The target is small ribosomal subunit protein uS5: MAKRRKTSREKKEDTNWQERVIQIRRVSKVVKGGKKLSFRAIVVVGNETGQVGVGVGKAGDVIGAVRKGVADGKKQLIEVPLTKSNSITHITNGVSGGAKVVVRPAAPGTGVIAGGAVRTVLELAGVKNILAKQLGSNNPLNNARAAINALETLRTFSEVAEERGVSVEHLYT

The starting binder is a nanobody (VHH) of 115 residues: QLQLVESGGGLVQAGGSMRLSCAASRNIAAYEVGWHRQAPGKQRELVAKIYRTLTEYADSVKGRFTISRDNTKNTVYLQMNSLKVEDTAVYYCAAEYLFSGEEYWGQGTQVTVSS

Structure prediction before any mutation:
């Protein structure tokens, strides 16, 4: 039974990283020194093998904003304990701002039943079979972050189960 | 290791055109690729960059230069039109993998614009 620590995981980052921009917006500010044009990018980064993050970047050009969003997402990576069928272990939820995301396991062949930013997070995390519901706000950033928060709870439960020598399902049922 | 080889430089008269090529030794579809130049006695400056379908240009070349890529050939191009004497420089191709920050540079190709 494998135990995961920061030092044992540090080389995973080199192999299969992808990013997907879920929003770019131009931001104009009227300041006393003149006009200031910048761009804001919301980016999901992930390796499709259990690591995913959401980042926000802002810069004077679009590519610069994306670069900063990738860097921000890398700092906020989470680990998702995927099942052998590339799903999750149990139903869970996460919130961010006015958004709530509920996710539940699904059988092989179901696919990723999710919309918008939530789908992007789940796909880049490597989830292949899952059902997701978006409740509340339709803000893409909040929904992406809510999905991250939901997936993060899976790691916590897995860690508690290992510490107590029981299955994750035992902790729920 | 990623290797970058620039080609297409040379001597051209002012007002002319030239296309630079940056050939990569492997797939660069996920890389940010940029052209930089260094004129004699000046600091190296960014000319143009491309990341997937997004492009950015230095103000001094906007409207005259076009960056493009062909991922099937692992090659990035810089089309330079309406060349000026002040465009004379060594032009370098650089590629960066944004996730890791790894950055690779070519050896450079000389562009000389005569009046």
């Amino acid at each position: 039974m494998a135990k995961r620590r920061k030092t044992s995981r540090e080389k995973k980052e080199d192999t299969n990283w992808q990013e997907r921009v879920i929003q770019i917006r131009r931001v104009s500010k009227v300041v006393k020194g003149g006009k200031k044009l910048s761009f804001r990018a919301i980016v999901v980064v992930g390796n499709e093998t259990g690591q995913v993050g959401v980042g926000v970047g802002k810069a004077g050009d679009v590519i610069g904003a994306v670069r900063k969003g990738v860097a921000d997402g890398k700092k906020q990576l989470i680990e998702v304990p995927l099942t052998k069928s590339n799903s999750i272990t149990h139903i869970t939820n996460g919130v961010s701002g006015g958004a709530k995301v509920v996710v539940r396991p699904a059988a092989p062949g179901t696919g990723v039943i999710a919309g918008g930013a939530v789908r992007t997070v789940l796909e880049l995390a490597g989830v292949k079979n899952i059902l997701a519901k978006q409740l509340g706000s339709n803000n893409p950033l909040n929904n992406a972050r809510a999905a991250i928060n939901a997936l993060e709870t899976l790691r916590t439960f897995s860690e508690v189960a290992e510490e107590r020598g029981v299955s994750v399902e035992h902790l729920y049922t | 290791q990623l290797q970058l080889v620039e080609s297409g430089g040379g001597l051209v008269q002012a007002g002319g055109s030239m296309r630079l090529s940056c050939a990569a030794s492997r797939n660069i579809a996920a890389y940010e690729v940029g052209w930089h130049r260094q004129a004699p006695g000046k600091q190296r400056e960014l000319v143009a960059k491309i990341y997937r379908t997004l492009t950015e240009y230095a103000d001094s070349v906007k409207g005259r230069f076009t960056i493009s890529r062909d991922n099937t050939k692992n090659t990035v191009y810089l089309q330079m039109n309406s060349l000026k004497v002040e465009d004379t420089a060594v032009y370098y191709c650089a590629a960066e993998y944004l996730f890791s920050g790894e950055e690779y540079w070519g050896q450079g190709t000389q562009v000389t614009v005569s009046s």

The site on uS5 spans a helix carrying Val62, Ile63, Val66, Arg67, Val70 and Lys74, and neighbouring strands carrying Gln18, Glu19, Val21, Ile24 and Val45. Loops add Trp17 and Asp61. The nanobody meets this mixture of hydrophobic and charged side chains with its three binding loops, CDR1, CDR2 and CDR3. Numbering runs sequentially along each chain and follows no antibody scheme.

All structures and outcomes here are computed predictions, and no binding has been measured. Each variant is made from, and compared with, the best design so far, called the template.

## Variant 1: arginine at 97

With arginine in place of Tyr97, the target is predicted to be engaged far better than by the starting design. In CDR3, the tyrosine hydrogen-bonds to the backbone of target Trp17. Arginine keeps that bond and adds a salt bridge to target Glu19.

The pose also shifts. Binder Arg52 trades its salt bridge with Glu19 for a hydrogen bond to that residue's backbone, while binder Leu54 and Phe99 reach target Ile24 and Val70, respectively. The gain probably reflects both the new charge pairing and the added packing. This variant becomes the template.

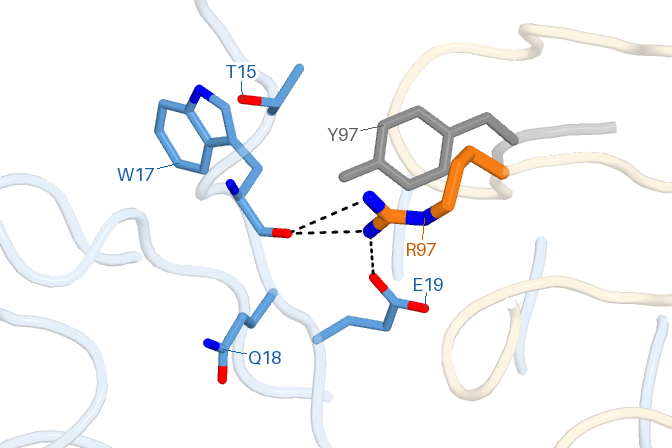
Arginine (orange) in place of Tyr97 (gray), with target Trp17, Gln18 and Glu19 in blue. Each close-up shows one of several predicted models, with close polar atoms joined by dashes; the discussion ignores those that don't recur across predictions.

## Variant 2: threonine at 100

For the variant with threonine in place of Ser100, predicted binding stays about the same. Neither residue makes steady contact with the target from this CDR3 position, so the extra methyl group seems to have little to act on. The template keeps serine.

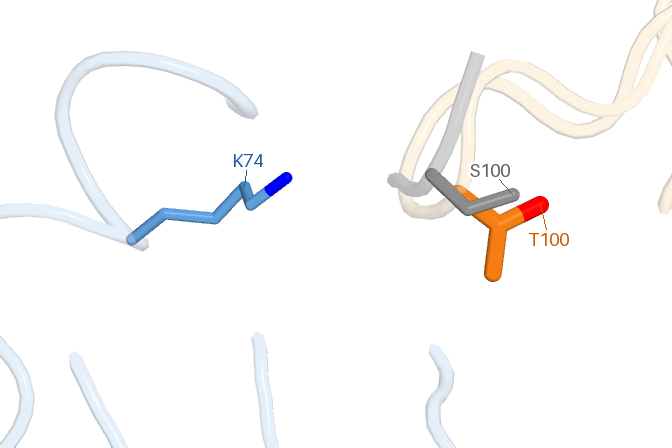
Threonine in place of Ser100, shown with target Lys74.

## Variant 3: threonine at 51

The binder is given threonine in place of Tyr51, and its modelled grip loosens greatly. This CDR2 tyrosine hydrogen-bonds to target Glu19 and lies against Glu19, Ile63 and Val66. The variant cannot be placed on the target with confidence. Threonine retains a hydroxyl but is probably too short to cover the same surface, and the edit is dropped.

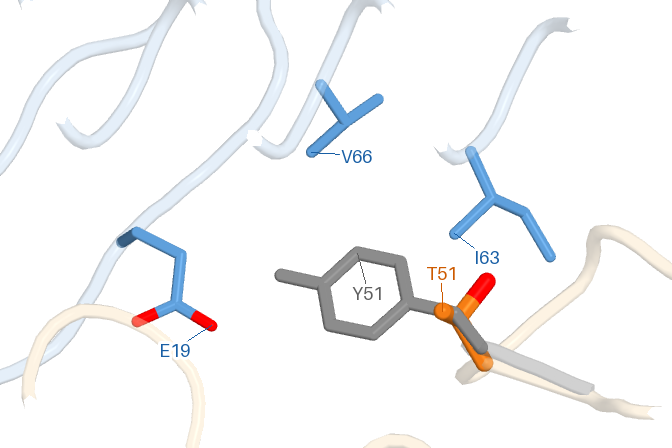
Threonine in place of Tyr51, laid onto the template's pose beside target Glu19, Ile63 and Val66.

## Variant 4: arginine at 54

Arginine in place of Leu54 is predicted to yield a much looser binder. The leucine, in CDR2, rests on a hydrophobic patch formed by target Ile24, Val62 and Ile63. No reliable pose emerges with arginine, plausibly because its charged group would have to shed water against a nonpolar surface. Leucine stays.

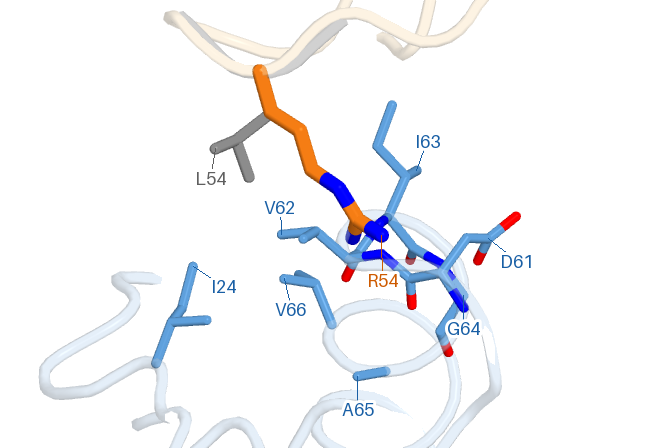
Arginine in place of Leu54, laid onto the template's pose near target Ile24, Asp61, Val62 and Ile63.

## Variant 5: proline at 54

With proline in place of Leu54, computed binding falls sharply, and the binder's position on the target becomes uncertain. Proline is nonpolar, but it lacks leucine's reach toward target Ile24, Val62 and Ile63, and its ring restricts the backbone. Either feature could account for the loss. The template is unchanged.

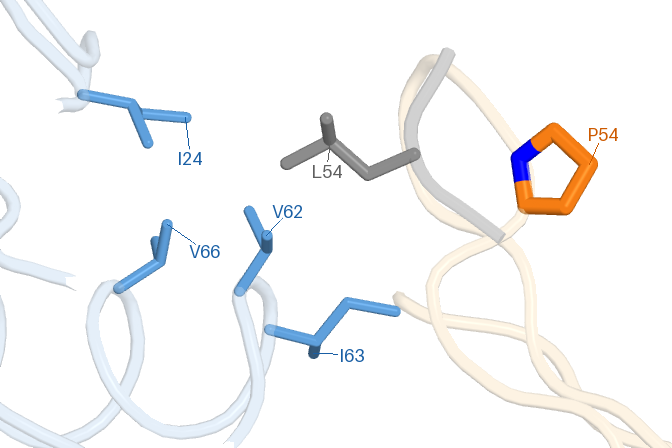
Proline in place of Leu54, superposed on the template's pose with target Ile24, Val62, Ile63 and Val66.

## Variant 6: valine at 49

With valine in place of Lys49, the binder is expected to rank below the template. Both residues touch target Ile63 from CDR2, so the contacts do not explain the difference. Lysine forms a salt bridge with target Asp61 in the starting design, though not in this template, and its charge may still help at a distance. Lysine is retained.

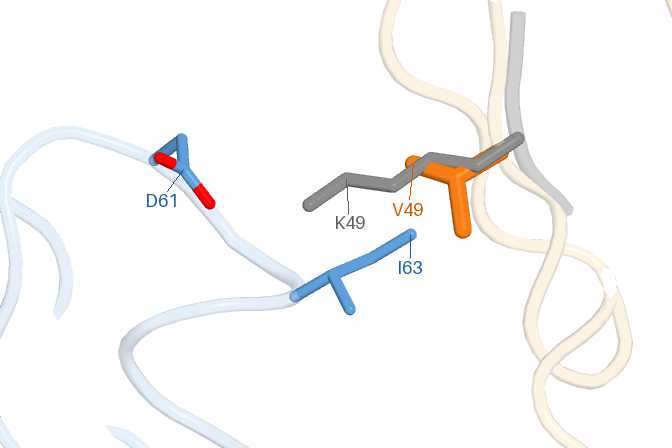
Valine in place of Lys49, shown with target Asp61 and Ile63.

## Variant 7: aspartate at 56

With aspartate in place of Glu56, the target is predicted to be engaged better than by the template. The CDR2 glutamate touches target Asp61 and Ile63 and hydrogen-bonds to the backbone of Val62, with its negative charge close to that of Asp61. Aspartate, one methylene shorter, keeps only the contact with Asp61, and the like charges remain close.

These contacts offer no clear reason for the gain, though a shorter side chain may be easier to accommodate. Asp56 joins Arg97 in the template.

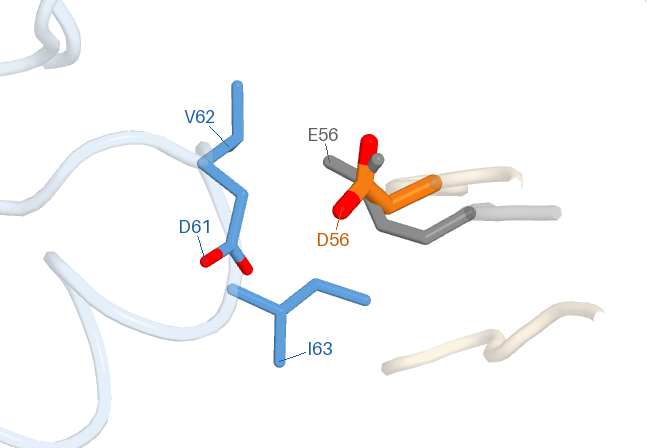
Aspartate in place of Glu56, shown with target Asp61, Val62 and Ile63.

## Variant 8: tryptophan at 49

For the variant with tryptophan in place of Lys49, predicted binding deteriorates severely. In the current template, lysine forms a salt bridge with target Asp61 and leans on Ile63. Tryptophan gives no dependable pose. It removes the positive charge, as valine does, and its bulk may also crowd the interface. The edit is set aside.

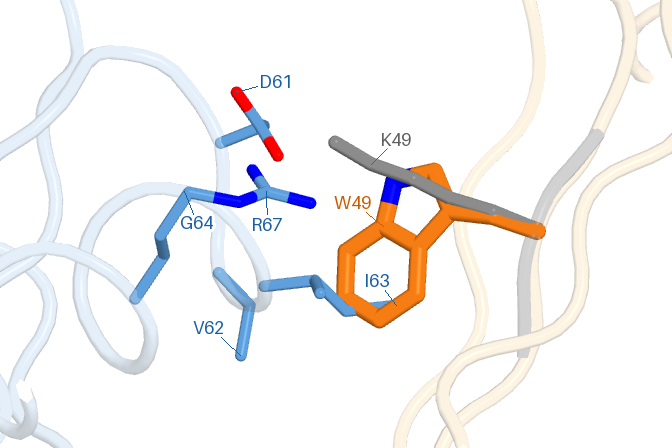
Tryptophan in place of Lys49, laid onto the template's pose near target Asp61, Ile63 and Arg67.

## Variant 9: lysine at 51

The binder receives lysine in place of Tyr51, and its computed grip becomes far weaker. Lysine could in principle pair with target Glu19, the tyrosine's hydrogen-bond partner, but no convincing complex is obtained. A slender, charged chain is probably a poor substitute for a ring lying on target Ile63 and Val66. The template is unchanged.

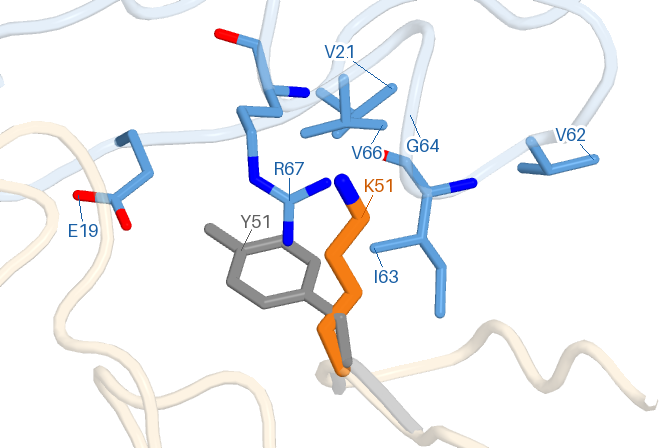
Lysine in place of Tyr51, superposed on the template's pose with target Glu19, Val21, Ile63 and Val66.

## Variant 10: tryptophan at 97

Tryptophan in place of Arg97 is expected to yield a looser binder. The new ring lies against target Trp17, but the hydrogen bond to that residue's backbone and the salt bridge to Glu19 disappear. Binder Asp56 and Leu98 also lose their packing against target Asp61 and Val70, respectively. Since both tyrosine and tryptophan trail arginine, charge pairing appears to matter more here than aromatic surface. Arginine stays.

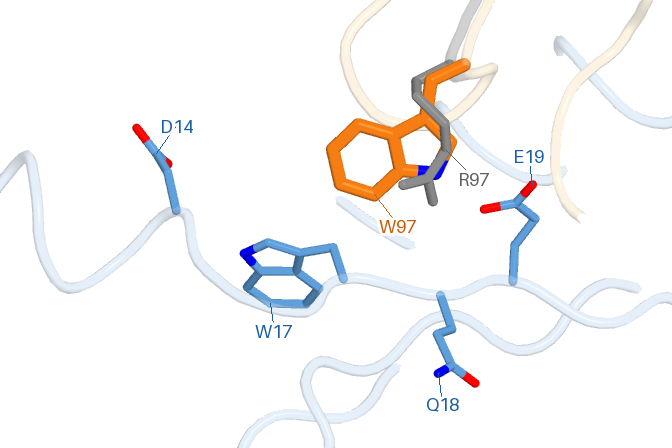
Tryptophan in place of Arg97, shown with target Trp17, Gln18 and Glu19.

## Variant 11: proline at 99

With proline in place of Phe99, predicted binding drops steeply. This CDR3 phenylalanine nestles among target Trp17, Val45, Val70 and Lys74, and its backbone hydrogen-bonds to Lys74. The variant has no trustworthy pose, probably because proline removes the aromatic ring and may also reshape the loop. Phenylalanine is kept.

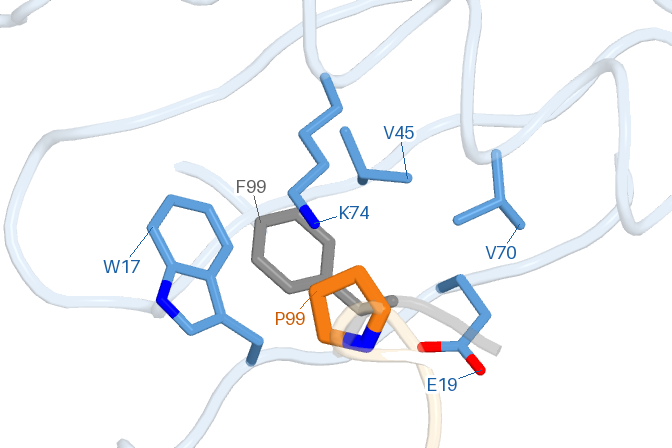
Proline in place of Phe99, laid onto the template's pose among target Trp17, Val45, Val70 and Lys74.

## Variant 12: tryptophan at 51

With tryptophan in place of Tyr51, the binder is predicted to rank above the template. Tryptophan gives up the tyrosine's hydrogen bond to target Glu19, but keeps contact with Ile63 and Val66 and spreads onto Glu19 and Val21. The backbone of binder Phe99 also gains a hydrogen bond to Glu19.

Taken with the threonine and lysine variants, this suggests that position 51 needs a broad aromatic face more than a polar partner for Glu19. Trp51 is carried forward.

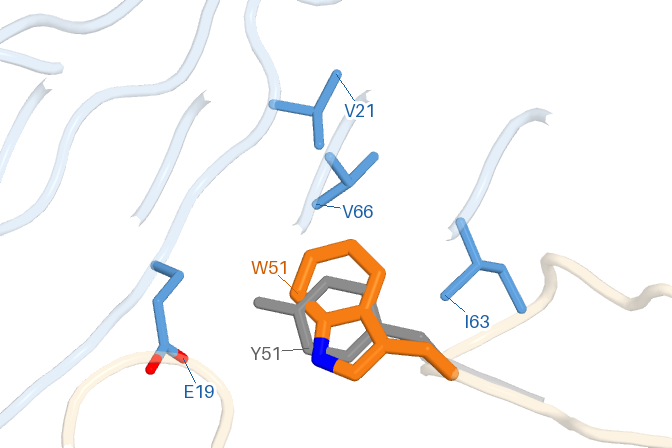
Tryptophan in place of Tyr51, shown with target Glu19, Val21, Ile63 and Val66.

## Variant 13: asparagine at 98

With asparagine in place of Leu98, modelled engagement of the target is far poorer than in the template. Leucine sits against target Arg67 and Val70, whereas asparagine only grazes Trp17, Glu19 and Lys74. Its CDR3 neighbours suffer too: Arg97 loses its bonds to target Trp17 and Glu19, and Phe99 parts from Trp17. The leucine's hydrophobic contact therefore seems to position the loop, and it is retained.

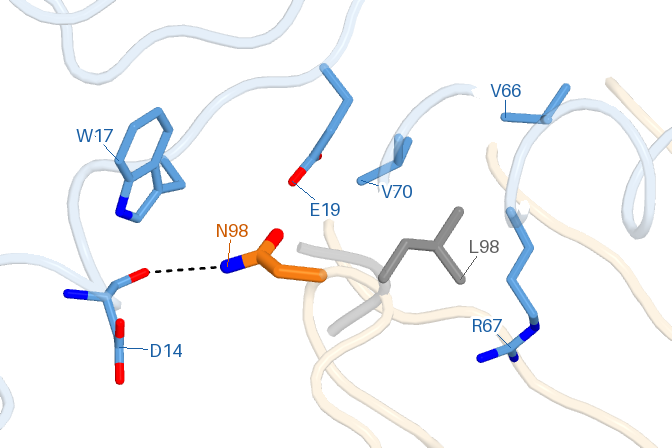
Asparagine in place of Leu98, shown with target Trp17, Glu19, Arg67 and Val70.

## Variant 14: leucine at 99

For the variant with leucine in place of Phe99, binding is expected to weaken. Leucine still touches target Trp17, Glu19, Val45 and Val70, adds Gln18, and keeps the backbone hydrogen bond to Lys74. However, it loses the packing against Lys74 and the backbone bond to Glu19. A smaller hydrophobic side chain apparently does only part of the ring's work, so phenylalanine stays.

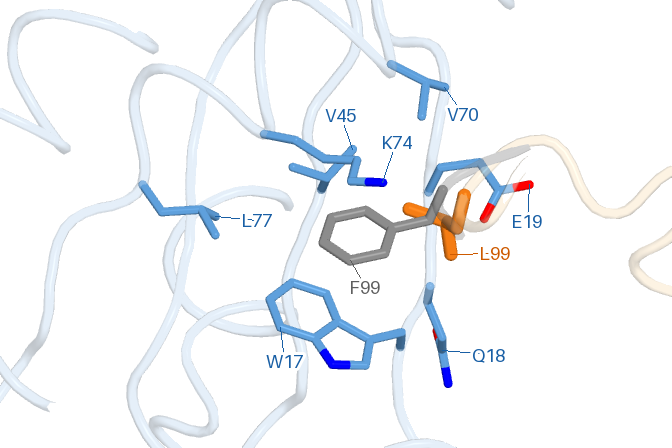
Leucine in place of Phe99, shown with target Trp17, Glu19, Val45, Val70 and Lys74.

## Variant 15: arginine at 30

The binder takes arginine in place of Ala30, and its predicted grip remains much as it was. From CDR1, alanine just brushes target Glu19. Arginine hydrogen-bonds to the backbone of target Thr15 and touches Gln18, but the cost of ordering a long, flexible side chain may offset these contacts. The template keeps alanine.

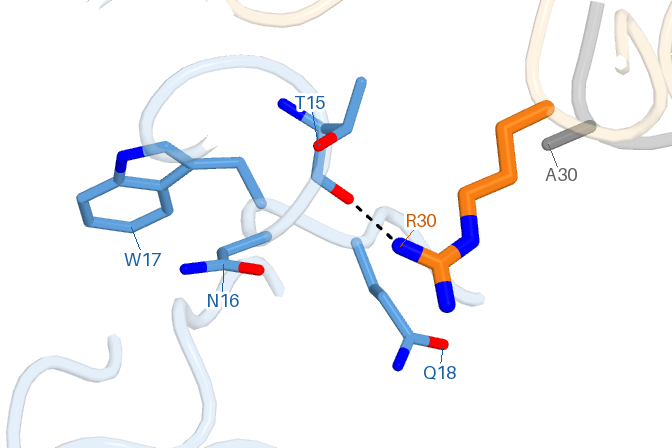
Arginine in place of Ala30, shown with target Thr15, Asn16, Trp17 and Gln18.

## What the predictions favor

The best design overall is variant 12, which carries arginine in place of Tyr97, aspartate in place of Glu56 and tryptophan in place of Tyr51. It is predicted to bind far better than the starting design, and its interface is modelled with confidence.

Its sequence is: QLQLVESGGGLVQAGGSMRLSCAASRNIAAYEVGWHRQAPGKQRELVAKIWRTLTDYADSVKGRFTISRDNTKNTVYLQMNSLKVEDTAVYYCAAERLFSGEEYWGQGTQVTVSS

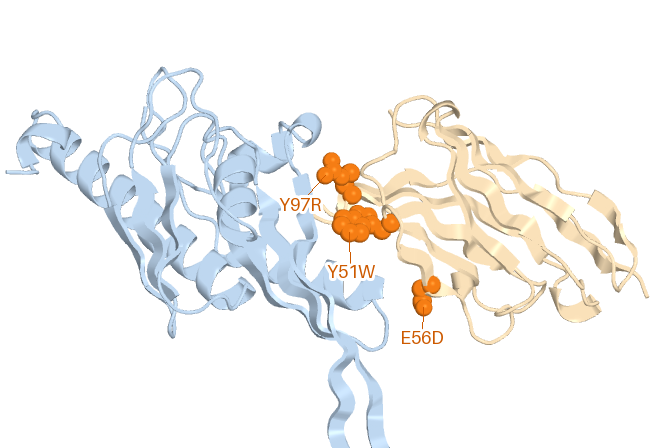
The whole final complex, with the target pale blue, the binder pale orange and the side chains that differ from the start as orange spheres.

Against uS5, the predictions favor a hydrophobic core built from CDR2 and CDR3. Binder position 51 suits a large aromatic ring over target Val21, Ile63 and Val66, and position 99 suits phenylalanine among target Trp17, Val45, Val70 and Lys74. Leucines at 54 and 98 complete the packing along the helix.

Around this core, the favored charges mostly complement the target's: binder Arg97 pairs with Glu19, and binder Lys49 with Asp61. Binder Glu32 and Glu96 pair with target Arg67, although no variant tests them. At 56, aspartate is preferred to glutamate for reasons that remain unclear, while the edits tried at 30 and 100 make little difference.

The predictions disfavor polar or charged replacements at 51, 54 and 98, proline at 54 or 99, a smaller side chain at 99, and removal of the positive charge at 49 or 97.